# Editing a nanobody against an Actinokineospora DUF2007 protein

The starting design was a nanobody lying across a mostly helical face of a DUF2007 domain-containing protein from Actinokineospora.

Target sequence: MTARVVLAEFGQADMHAVARLLRDSGIEVVFAGHGSPDQVVTIAIQEDADAIAVDEHVGMVTARLKEQNAADIEVYDYIDVLTWAAKAKVVTDLTVIVTLW

Starting nanobody: QVQLQESGGGLVQPGGSLRLSCAASGDIDSILVMGWYRQSPGKQRELVATILNNDYTFHVYSVKGRFTISRENAKNAWYLQMNSLKPEDTGVYYCHASWEIGVSSWGQGTQVTVSS

This is the structural model for those sequences.
Amino acid sequence: MTARVVLAEFGQADMHAVARLLRDSGIEVVFAGHGSPDQVVTIAIQEDADAIAVDEHVGMVTARLKEQNAADIEVYDYIDVLTWAAKAKVVTDLTVIVTLW
Amino acid sequence: QVQLQESGGGLVQPGGSLRLSCAASGDIDSILVMGWYRQSPGKQRELVATILNNDYTFHVYSVKGRFTISRENAKNAWYLQMNSLKPEDTGVYYCHASWEIGVSSWGQGTQVTVSS
């Protein structure tokens, strides 16, 4: 079971580079780049996404998900999604070390 | 619990360069993402660049090719090299560290002024 994340770039962050990082970590990424918050929420519901990650407008996306009865879809801002990715890598490294013993 | 202290800000002419430093103390080994943000008068604080604990770096489009984020593991320091500075780069620059989703720490900020 692979987690599915919809990414959107509303501002200046290079979300394409974030998508590459997430894909390298085994995440299924749907890039919705140029959409409005409403369009991004529609895509996430249609794709049965586990989460949405955006560089701006977290509050607007969260509110639209609630309006569509899809509040089970998590919303992450730029730094939170990077923190998650970095944490997953650390856990993987520790697991490798423990396995060798 | 990470404490962050920025330094290196100042007054510089357009086209000039500055190097900002962020010194971290406390539980620094737990830091997963370091970032630089800036805030211009009357605007919200905005992202500039980030570096992950695996040394992957990300720069916002407006600073690519001019700014470089980096890390020096041996000295527990992070840097932002700022070249080809423009008046619109003026603002207070903040160092930011994250070690858990929703758990982070800010520095106090250092003023950068680009003016002729």
């Amino acid at each position: 079971m692979t987690a599915r994340v919809v990414l959107a770039e509303f501002g200046q962050a290079d979300m394409h580079a974030v998508a590459r990082l997430l894909r390298d970590s085994g995440i299924e990424v749907v890039f919705a780049g140029h959409g409005s918050p409403d369009q991004v929420v529609t895509i996430a519901i249609q794709e049965d996404a586990d989460a949405i990650a955006v560089d701006e407008h977290v509050g607007m996306v969260t509110a639209r998900l609630k309006e569509q009865n899809a509040a089970d879809i998590e919303v992450y801002d730029y730094i939170d999604v990077l923190t998650w990715a970095a944490k997953a890598k650390v856990v993987t490294d520790l697991t490798v070390i423990v396995t060798l013993w | 619990q990470v404490q962050l202290q920025e330094s290196g800000g100042g007054l510089v002419q357009p086209g000039g360069s500055l190097r900002l430093s962020c010194a971290a103390s406390g539980d620094i080994d737990s830091i997963l993402v370091m970032g630089w943000y800036r805030q211009s008068p009357g605007k919200q604080r905005e992202l500039v660049a980030t570096i992950l604990n695996n040394d992957y770096t990300f720069h916002v489009y407006s600073v690519k090719g001019r700014f470089t984020i980096s890390r020096e593991n041996a000295k527990n320091a992070w840097y932002l090299q700022m070249n080809s500075l423009k008046p619109e780069d003026t603002g207070v620059y903040y160092c930011h560290a994250s070690w858990e989703i929703g758990v982070s720490s800010w520095g106090q900020g250092t003023q950068v002024t680009v003016s002729s």

All structures and binding effects here were computed, not measured at the bench. Numbering runs sequentially along each chain, not by an antibody scheme.

The nanobody's CDR1 and CDR3 rested on the target helix bearing Thr83 and Lys87, while CDR2 spanned from that helix to the one bearing Ala17 and Leu21. Framework residues Tyr61 and Lys64 held the target loop from Glu9 to Asp14. Each mutant was made from, and compared with, the best design so far, the incumbent.

## 1. Val33→His

What Val33→His produced was weaker predicted binding. The histidine kept valine's packing against target Leu82 and Thr83 and added a hydrogen bond to Thr83. However, binder Thr50 lost its hydrogen bond to target Tyr78, and both it and binder Leu52 came off target Leu82. In this setting, the larger side chain may have unsettled CDR2.

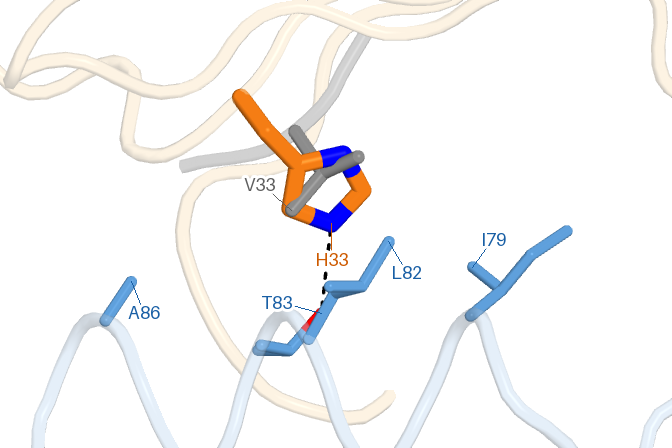
Val33→His, with the old side chain gray, the new one orange, and target residues including Leu82 and Thr83 blue. These views use one predicted model apiece and draw its polar contacts as dashes; the text follows the consensus of the predictions, so the two can differ.

## 2. Leu52→Met + Phe58→Ser + Ser98→Asn + Gly102→Ile

Swapping in these edits left a far weaker binder in the prediction. Leu52 and Phe58 had covered a hydrophobic patch around target Leu82, while Ser98 and the Gly102 backbone had hydrogen-bonded to target Thr83 and Asp80, respectively. The mutant could not be placed reliably, so there were no new contacts to interpret and no single edit to blame.

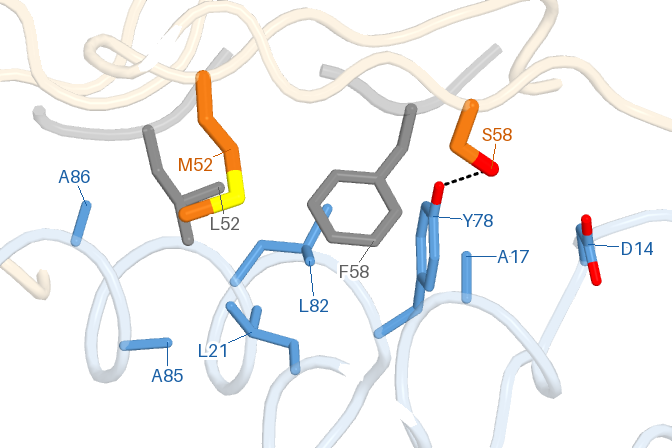
Phe58→Ser and Leu52→Met, with target Ala17, Leu21, Leu82 and Ala86.

## 3. Val33→His + Asp55→Gly + Phe58→Leu + Glu100→Asp

With these edits applied, predicted binding was enhanced, and the mutant became the incumbent. His33 hydrogen-bonded to target Thr83, Asp100 kept the salt bridge to target Lys87, and position 55 remained without steady contact. Leu58 lay against target Ala17 and Tyr78, giving up phenylalanine's reach to Val18, Leu21 and Leu82.

Binder Asn53 gained a hydrogen bond to the target's Ala86 backbone, and binder Tyr56 one to target Asp24, while binder Thr50 and Ser98 lost theirs. Val33→His had hurt alone, so its partners evidently mattered, though none could be credited individually.

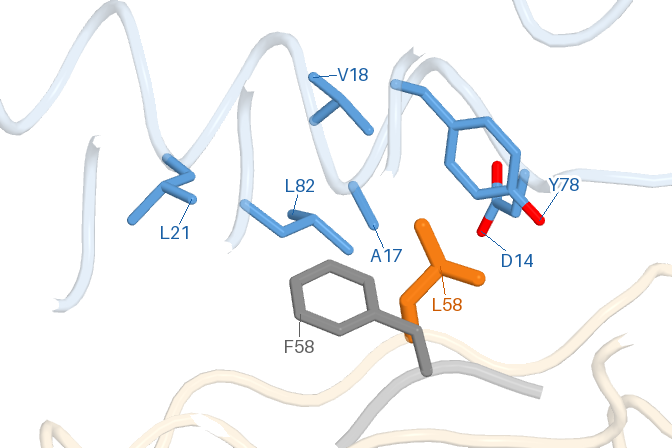
Phe58→Leu, with target Ala17, Val18, Leu21, Tyr78 and Leu82.

## 4. Asp100→Ile

Asp100→Ile produced weaker modelled binding. The salt bridge from CDR3 to target Lys87 gave way to a glancing contact, and binder Ile101 slipped off target Thr83 and Trp101. A hydrocarbon side chain offers the lysine's charged tip no partner, which probably accounted for the loss.

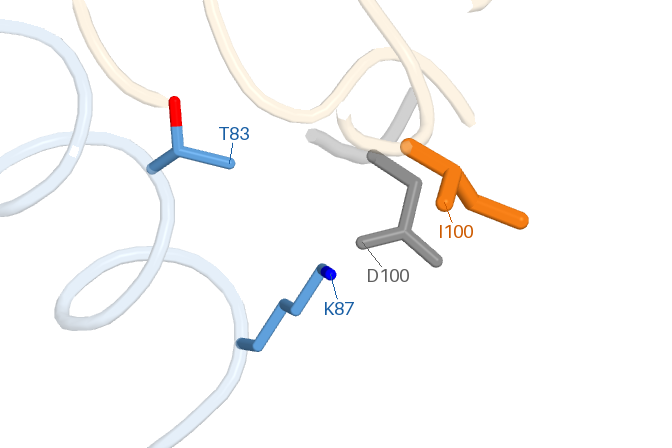
Asp100→Ile, with target Thr83 and Lys87.

## 5. Leu32→Ile

Swapping in Leu32→Ile left a weaker predicted binder. This CDR1 residue still lay against target Ala86 and Lys87 and now reached Thr83 too, but binder Asn53 lost its packing and hydrogen bond at Ala86. Isoleucine branches closer to the backbone and may have nudged that asparagine aside.

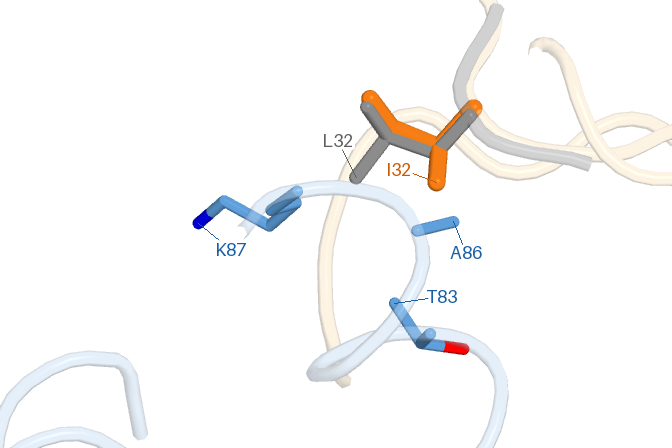
Leu32→Ile, with target Thr83, Ala86 and Lys87.

## 6. Leu58→Tyr

With Leu58→Tyr applied, computed binding was greatly reduced. Tyrosine stayed on target Ala17 but left Tyr78 and hydrogen-bonded to the Asp14 backbone. The nanobody shifted: its Leu52 came off target Leu82, and target Gln12 lost both the packing of binder Val60 and its backbone pairing with binder Tyr61. Accommodating the long, polar ring apparently cost more than the new bond returned.

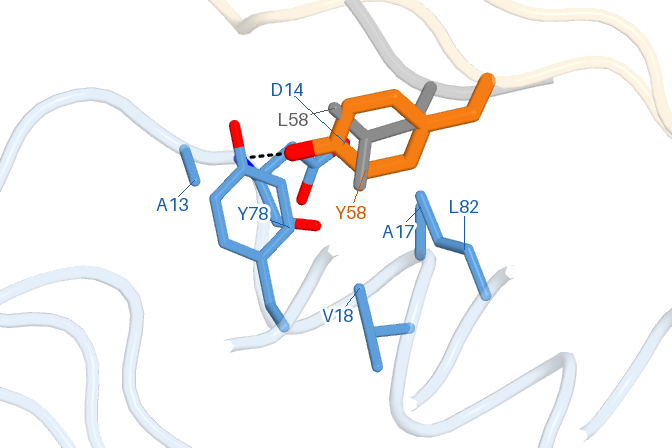
Leu58→Tyr, with target Asp14, Ala17 and Tyr78.

## 7. Ile101→Tyr

What Ile101→Tyr produced was tighter predicted binding, and the edit was carried forward. In the incumbent, this CDR3 isoleucine had touched target Thr83 and Trp101. Tyrosine spread over target Asp80, Thr83 and Trp84 and hydrogen-bonded to the Trp84 backbone. Its broad ring probably covered these neighbouring turns of helix better than a compact aliphatic group could.

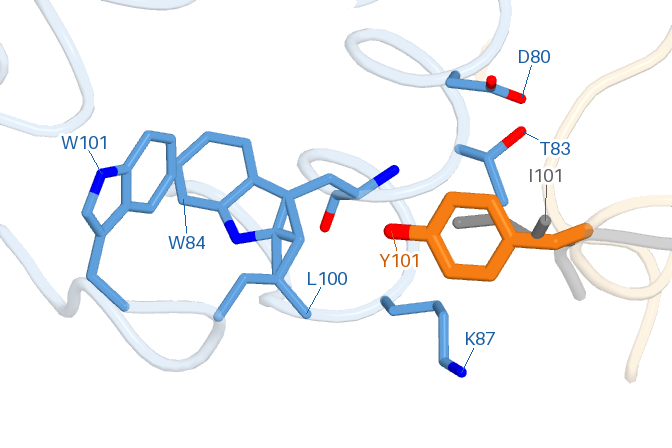
Ile101→Tyr, with target Asp80, Thr83, Trp84 and Trp101.

## 8. Thr57→Pro + Ser98→Ala + Asp100→Glu + Tyr101→Leu

Introducing this set left a much weaker binder in the model. Glu100 preserved the salt bridge to target Lys87, and positions 57 and 98 had little contact before or after. Leu101 only grazed the target where tyrosine had lain snugly, binder Asn53 stopped packing against target Ala86, and binder Leu58 traded target Tyr78 for Leu82. Losing the ring was a plausible cause, but was not isolated here.

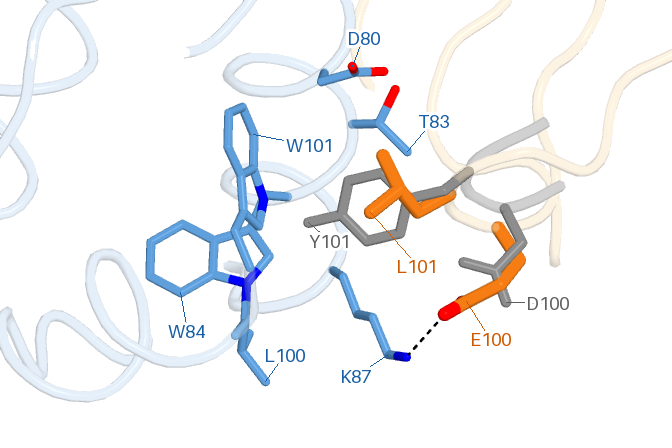
Tyr101→Leu and Asp100→Glu, with target Asp80, Thr83, Trp84 and Lys87.

## 9. Tyr56→Gln

With Tyr56→Gln in place, predicted binding fell sharply. This CDR2 tyrosine had rested on target Ala17 and Leu21, whereas glutamine hydrogen-bonded to target Ser25 and the Asp24 backbone. The nanobody moved and made some new contacts, but its Leu32 and Leu52 both left target Ala86, and Leu52 also left Leu82. Hydrophobic bulk at position 56 seemed to help fix the orientation.

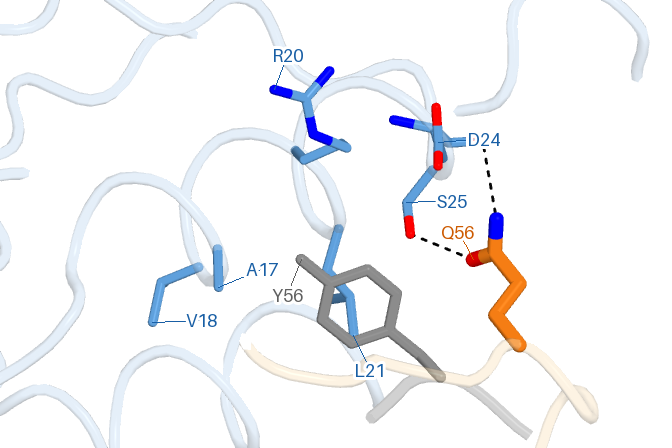
Tyr56→Gln, with target Ala17, Leu21, Asp24 and Ser25.

## 10. His33→Val

The reversion His33→Val produced weaker computed binding. Histidine had packed against target Leu82 and Thr83 and hydrogen-bonded to the latter, while valine merely brushed them. This reversed the preference seen in the first mutant, perhaps because the binder Thr50 contacts that histidine had cost there did not return with valine here.

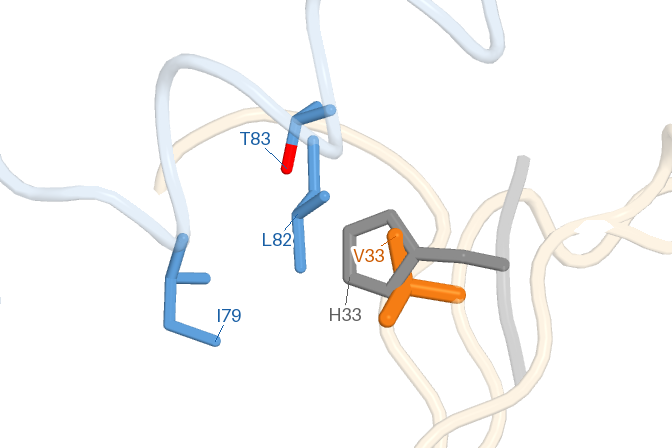
His33→Val, with target Ile79, Leu82 and Thr83.

## 11. Asp100→Asn

Swapping in Asp100→Asn left a binder predicted to be about equally good, and the incumbent kept its aspartate. A hydrogen bond to target Lys87 replaced the salt bridge. Set beside the isoleucine result, this suggested that the lysine wanted a polar partner, though not necessarily a charged one.

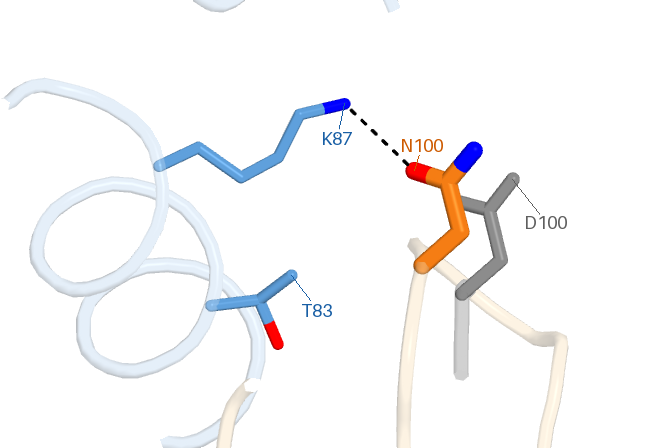
Asp100→Asn, with target Thr83 and Lys87.

## 12. Ser104→Gly

With Ser104→Gly applied, modelled binding was enhanced, giving a new incumbent. Neither residue made steady contact with the target. Binder Tyr101, however, gained packing against target Lys87 and lost its hydrogen bond to the Trp84 backbone. Glycine may have let CDR3 settle differently, although the contacts alone did not explain the gain.

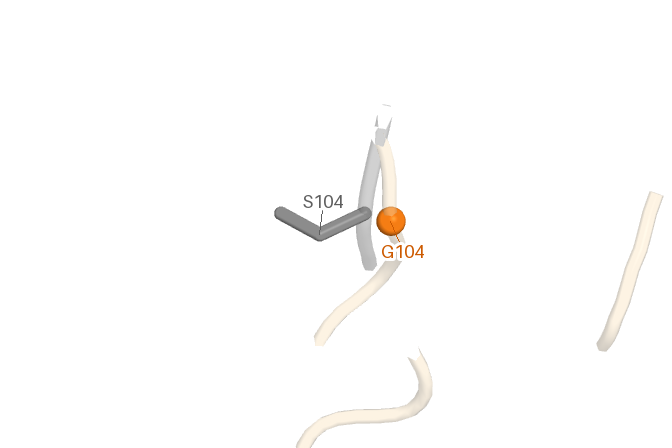
Ser104→Gly, with no target residue near enough to be drawn.

## 13. Leu58→His

What Leu58→His produced was far weaker predicted binding. Histidine kept contact with target Tyr78 but left Ala17 for Ala13 and Asp14, hydrogen-bonding to the Asp14 backbone as tyrosine had. Both polar rings thus fared badly, suggesting that the space between target Ala17 and Tyr78 suited a nonpolar occupant touching both.

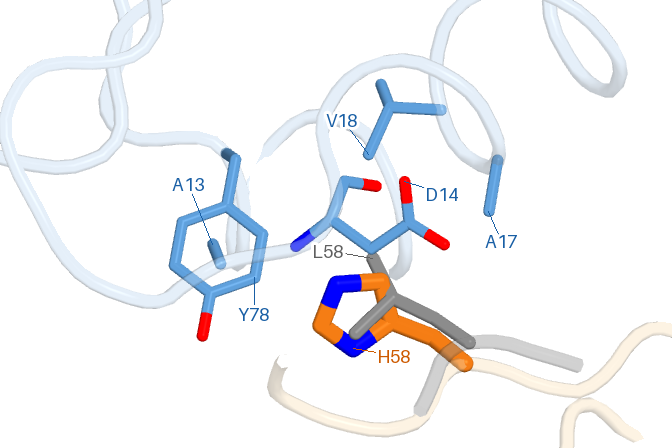
Leu58→His, with target Ala13, Asp14, Ala17 and Tyr78.

## 14. Tyr56→Ile

Swapping in Tyr56→Ile left a weaker binder in the prediction. In this incumbent, tyrosine lay on target Leu21 and Asp24 and hydrogen-bonded to the aspartate. Isoleucine retained only the Leu21 contact. Given the glutamine result, the site appeared to reward both a hydrophobic body and a polar tip.

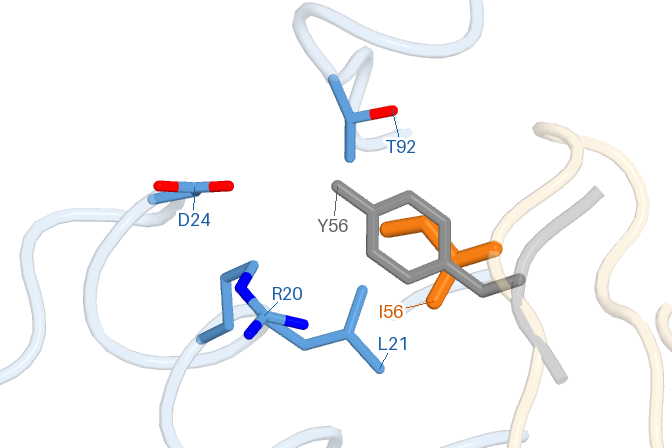
Tyr56→Ile, with target Arg20, Leu21 and Asp24.

## 15. His33→Val + Leu52→Val + Asn53→Ser + Tyr101→Asn

With these edits applied, predicted binding was reduced. Each side chain shrank and gave something up: Val33 the hydrogen bond to target Thr83, Val52 the contact with target Leu21, Ser53 the bond to the target's Ala86 backbone, and Asn101 the packing against target Trp84 and Lys87. New contacts with target Ala13 and His16 apparently did not compensate, and the individual costs could not be separated.

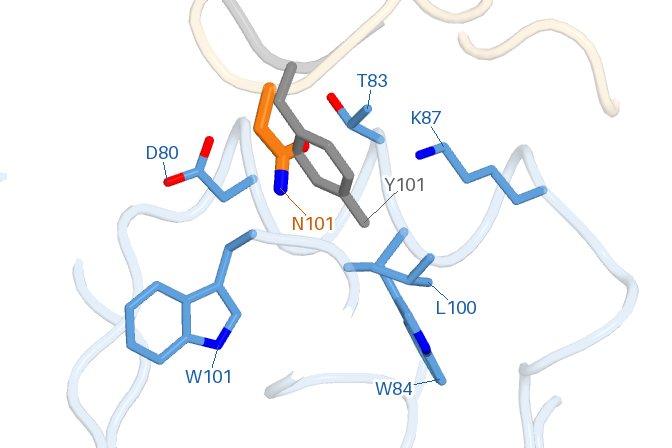
Tyr101→Asn, with target Asp80, Thr83, Trp84 and Lys87.

## 16. Tyr101→Ile

Tyr101→Ile produced weaker modelled binding. Isoleucine touched target Asp80, Thr83 and Trp101 but missed Trp84 and Lys87. The incumbent's tyrosine no longer hydrogen-bonded to the target's Trp84 backbone, so its advantage probably lay in the packing of the ring.

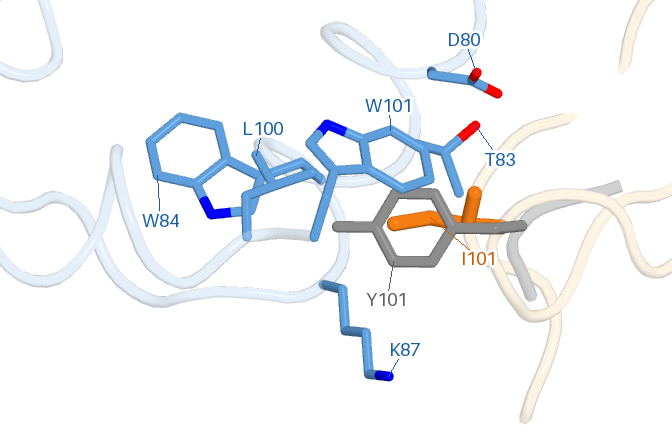
Tyr101→Ile, with target Asp80, Thr83, Trp84, Lys87 and Trp101.

## 17. Leu32→Ala + Tyr56→Trp + His59→Ser + Asp100→Thr

Swapping in this combination left a far weaker predicted binder. Trp56 reached target Leu21, Leu82 and Ala86 but lacked the hydrogen bond to Asp24, and binder position 59 stayed peripheral. Target Lys87 was nearly abandoned: binder Ala32 only skimmed it, Thr100 made no lasting contact, and Tyr101 came away. That may have contributed, though no single edit could be blamed.

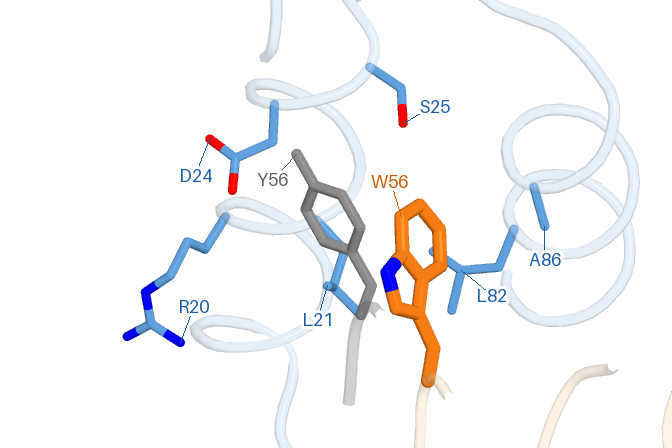
Tyr56→Trp, with target Leu21, Asp24, Leu82 and Ala86.

## 18. Leu52→Ile + Asn53→Ser + Tyr101→Ile + Val103→Leu

With these edits in place, computed binding was greatly reduced. Ile52 kept leucine's partners, and position 103 still had no steady contact. Ser53 lost the hydrogen bond to the target's Ala86 backbone, and Ile101 again missed target Trp84 and Lys87. Tyr101→Ile alone had cost less, so the other edits probably added to the damage.

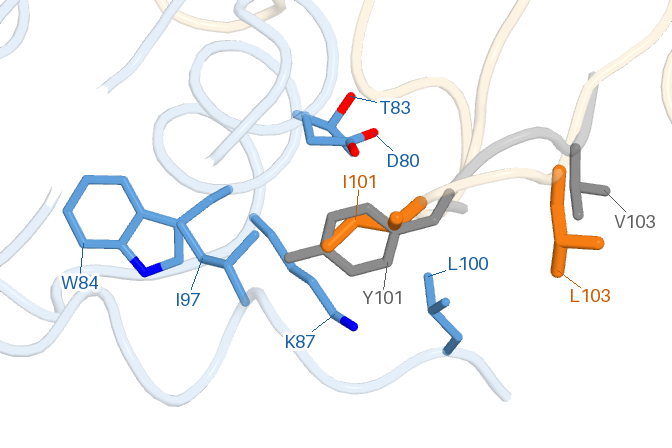
Tyr101→Ile and Val103→Leu, with target Asp80, Thr83, Trp84 and Lys87.

## The final design and what the target wants

The best design was mutant 12, carrying Val33→His + Asp55→Gly + Phe58→Leu + Glu100→Asp + Ile101→Tyr + Ser104→Gly. It was predicted to bind far better than the start, with a confidently modelled interface.

Final nanobody: QVQLQESGGGLVQPGGSLRLSCAASGDIDSILHMGWYRQSPGKQRELVATILNNGYTLHVYSVKGRFTISRENAKNAWYLQMNSLKPEDTGVYYCHASWDYGVGSWGQGTQVTVSS

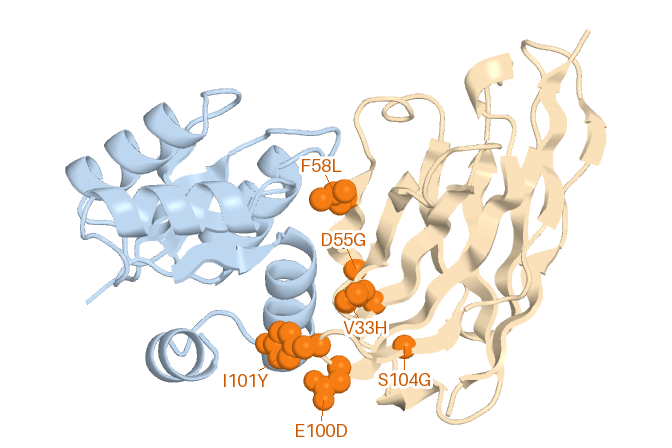
The final complex, with the target pale blue, the binder pale orange and side chains that differ from the start as orange spheres.

Along the target helix from Asp80 to Lys87, the predictions favored a binder with an aromatic ring at 101, leucine at 32, and aspartate or asparagine at 100 to meet the lysine. Binder His33, hydrogen-bonded to target Thr83, was preferred only once other edits were present. Glycine at 104 helped without steady contact of its own.

Between the helices, they favored nonpolar leucine at binder position 58 and tyrosine at 56, where it served both target Leu21 and Asp24. Binder Leu52 and Asn53 carried the interface around target Ala86, and framework Leu47, Val60, Tyr61 and Lys64 held target Tyr78 and the Glu9 to Asp14 loop, though none of these was edited alone.

The predictions argued against polar rings at binder position 58, giving up the tyrosines at 56 or 101, and isoleucine at 32 or 100. They also disfavored new hydrogen bonds at 56 or 58 that came at the expense of hydrophobic packing.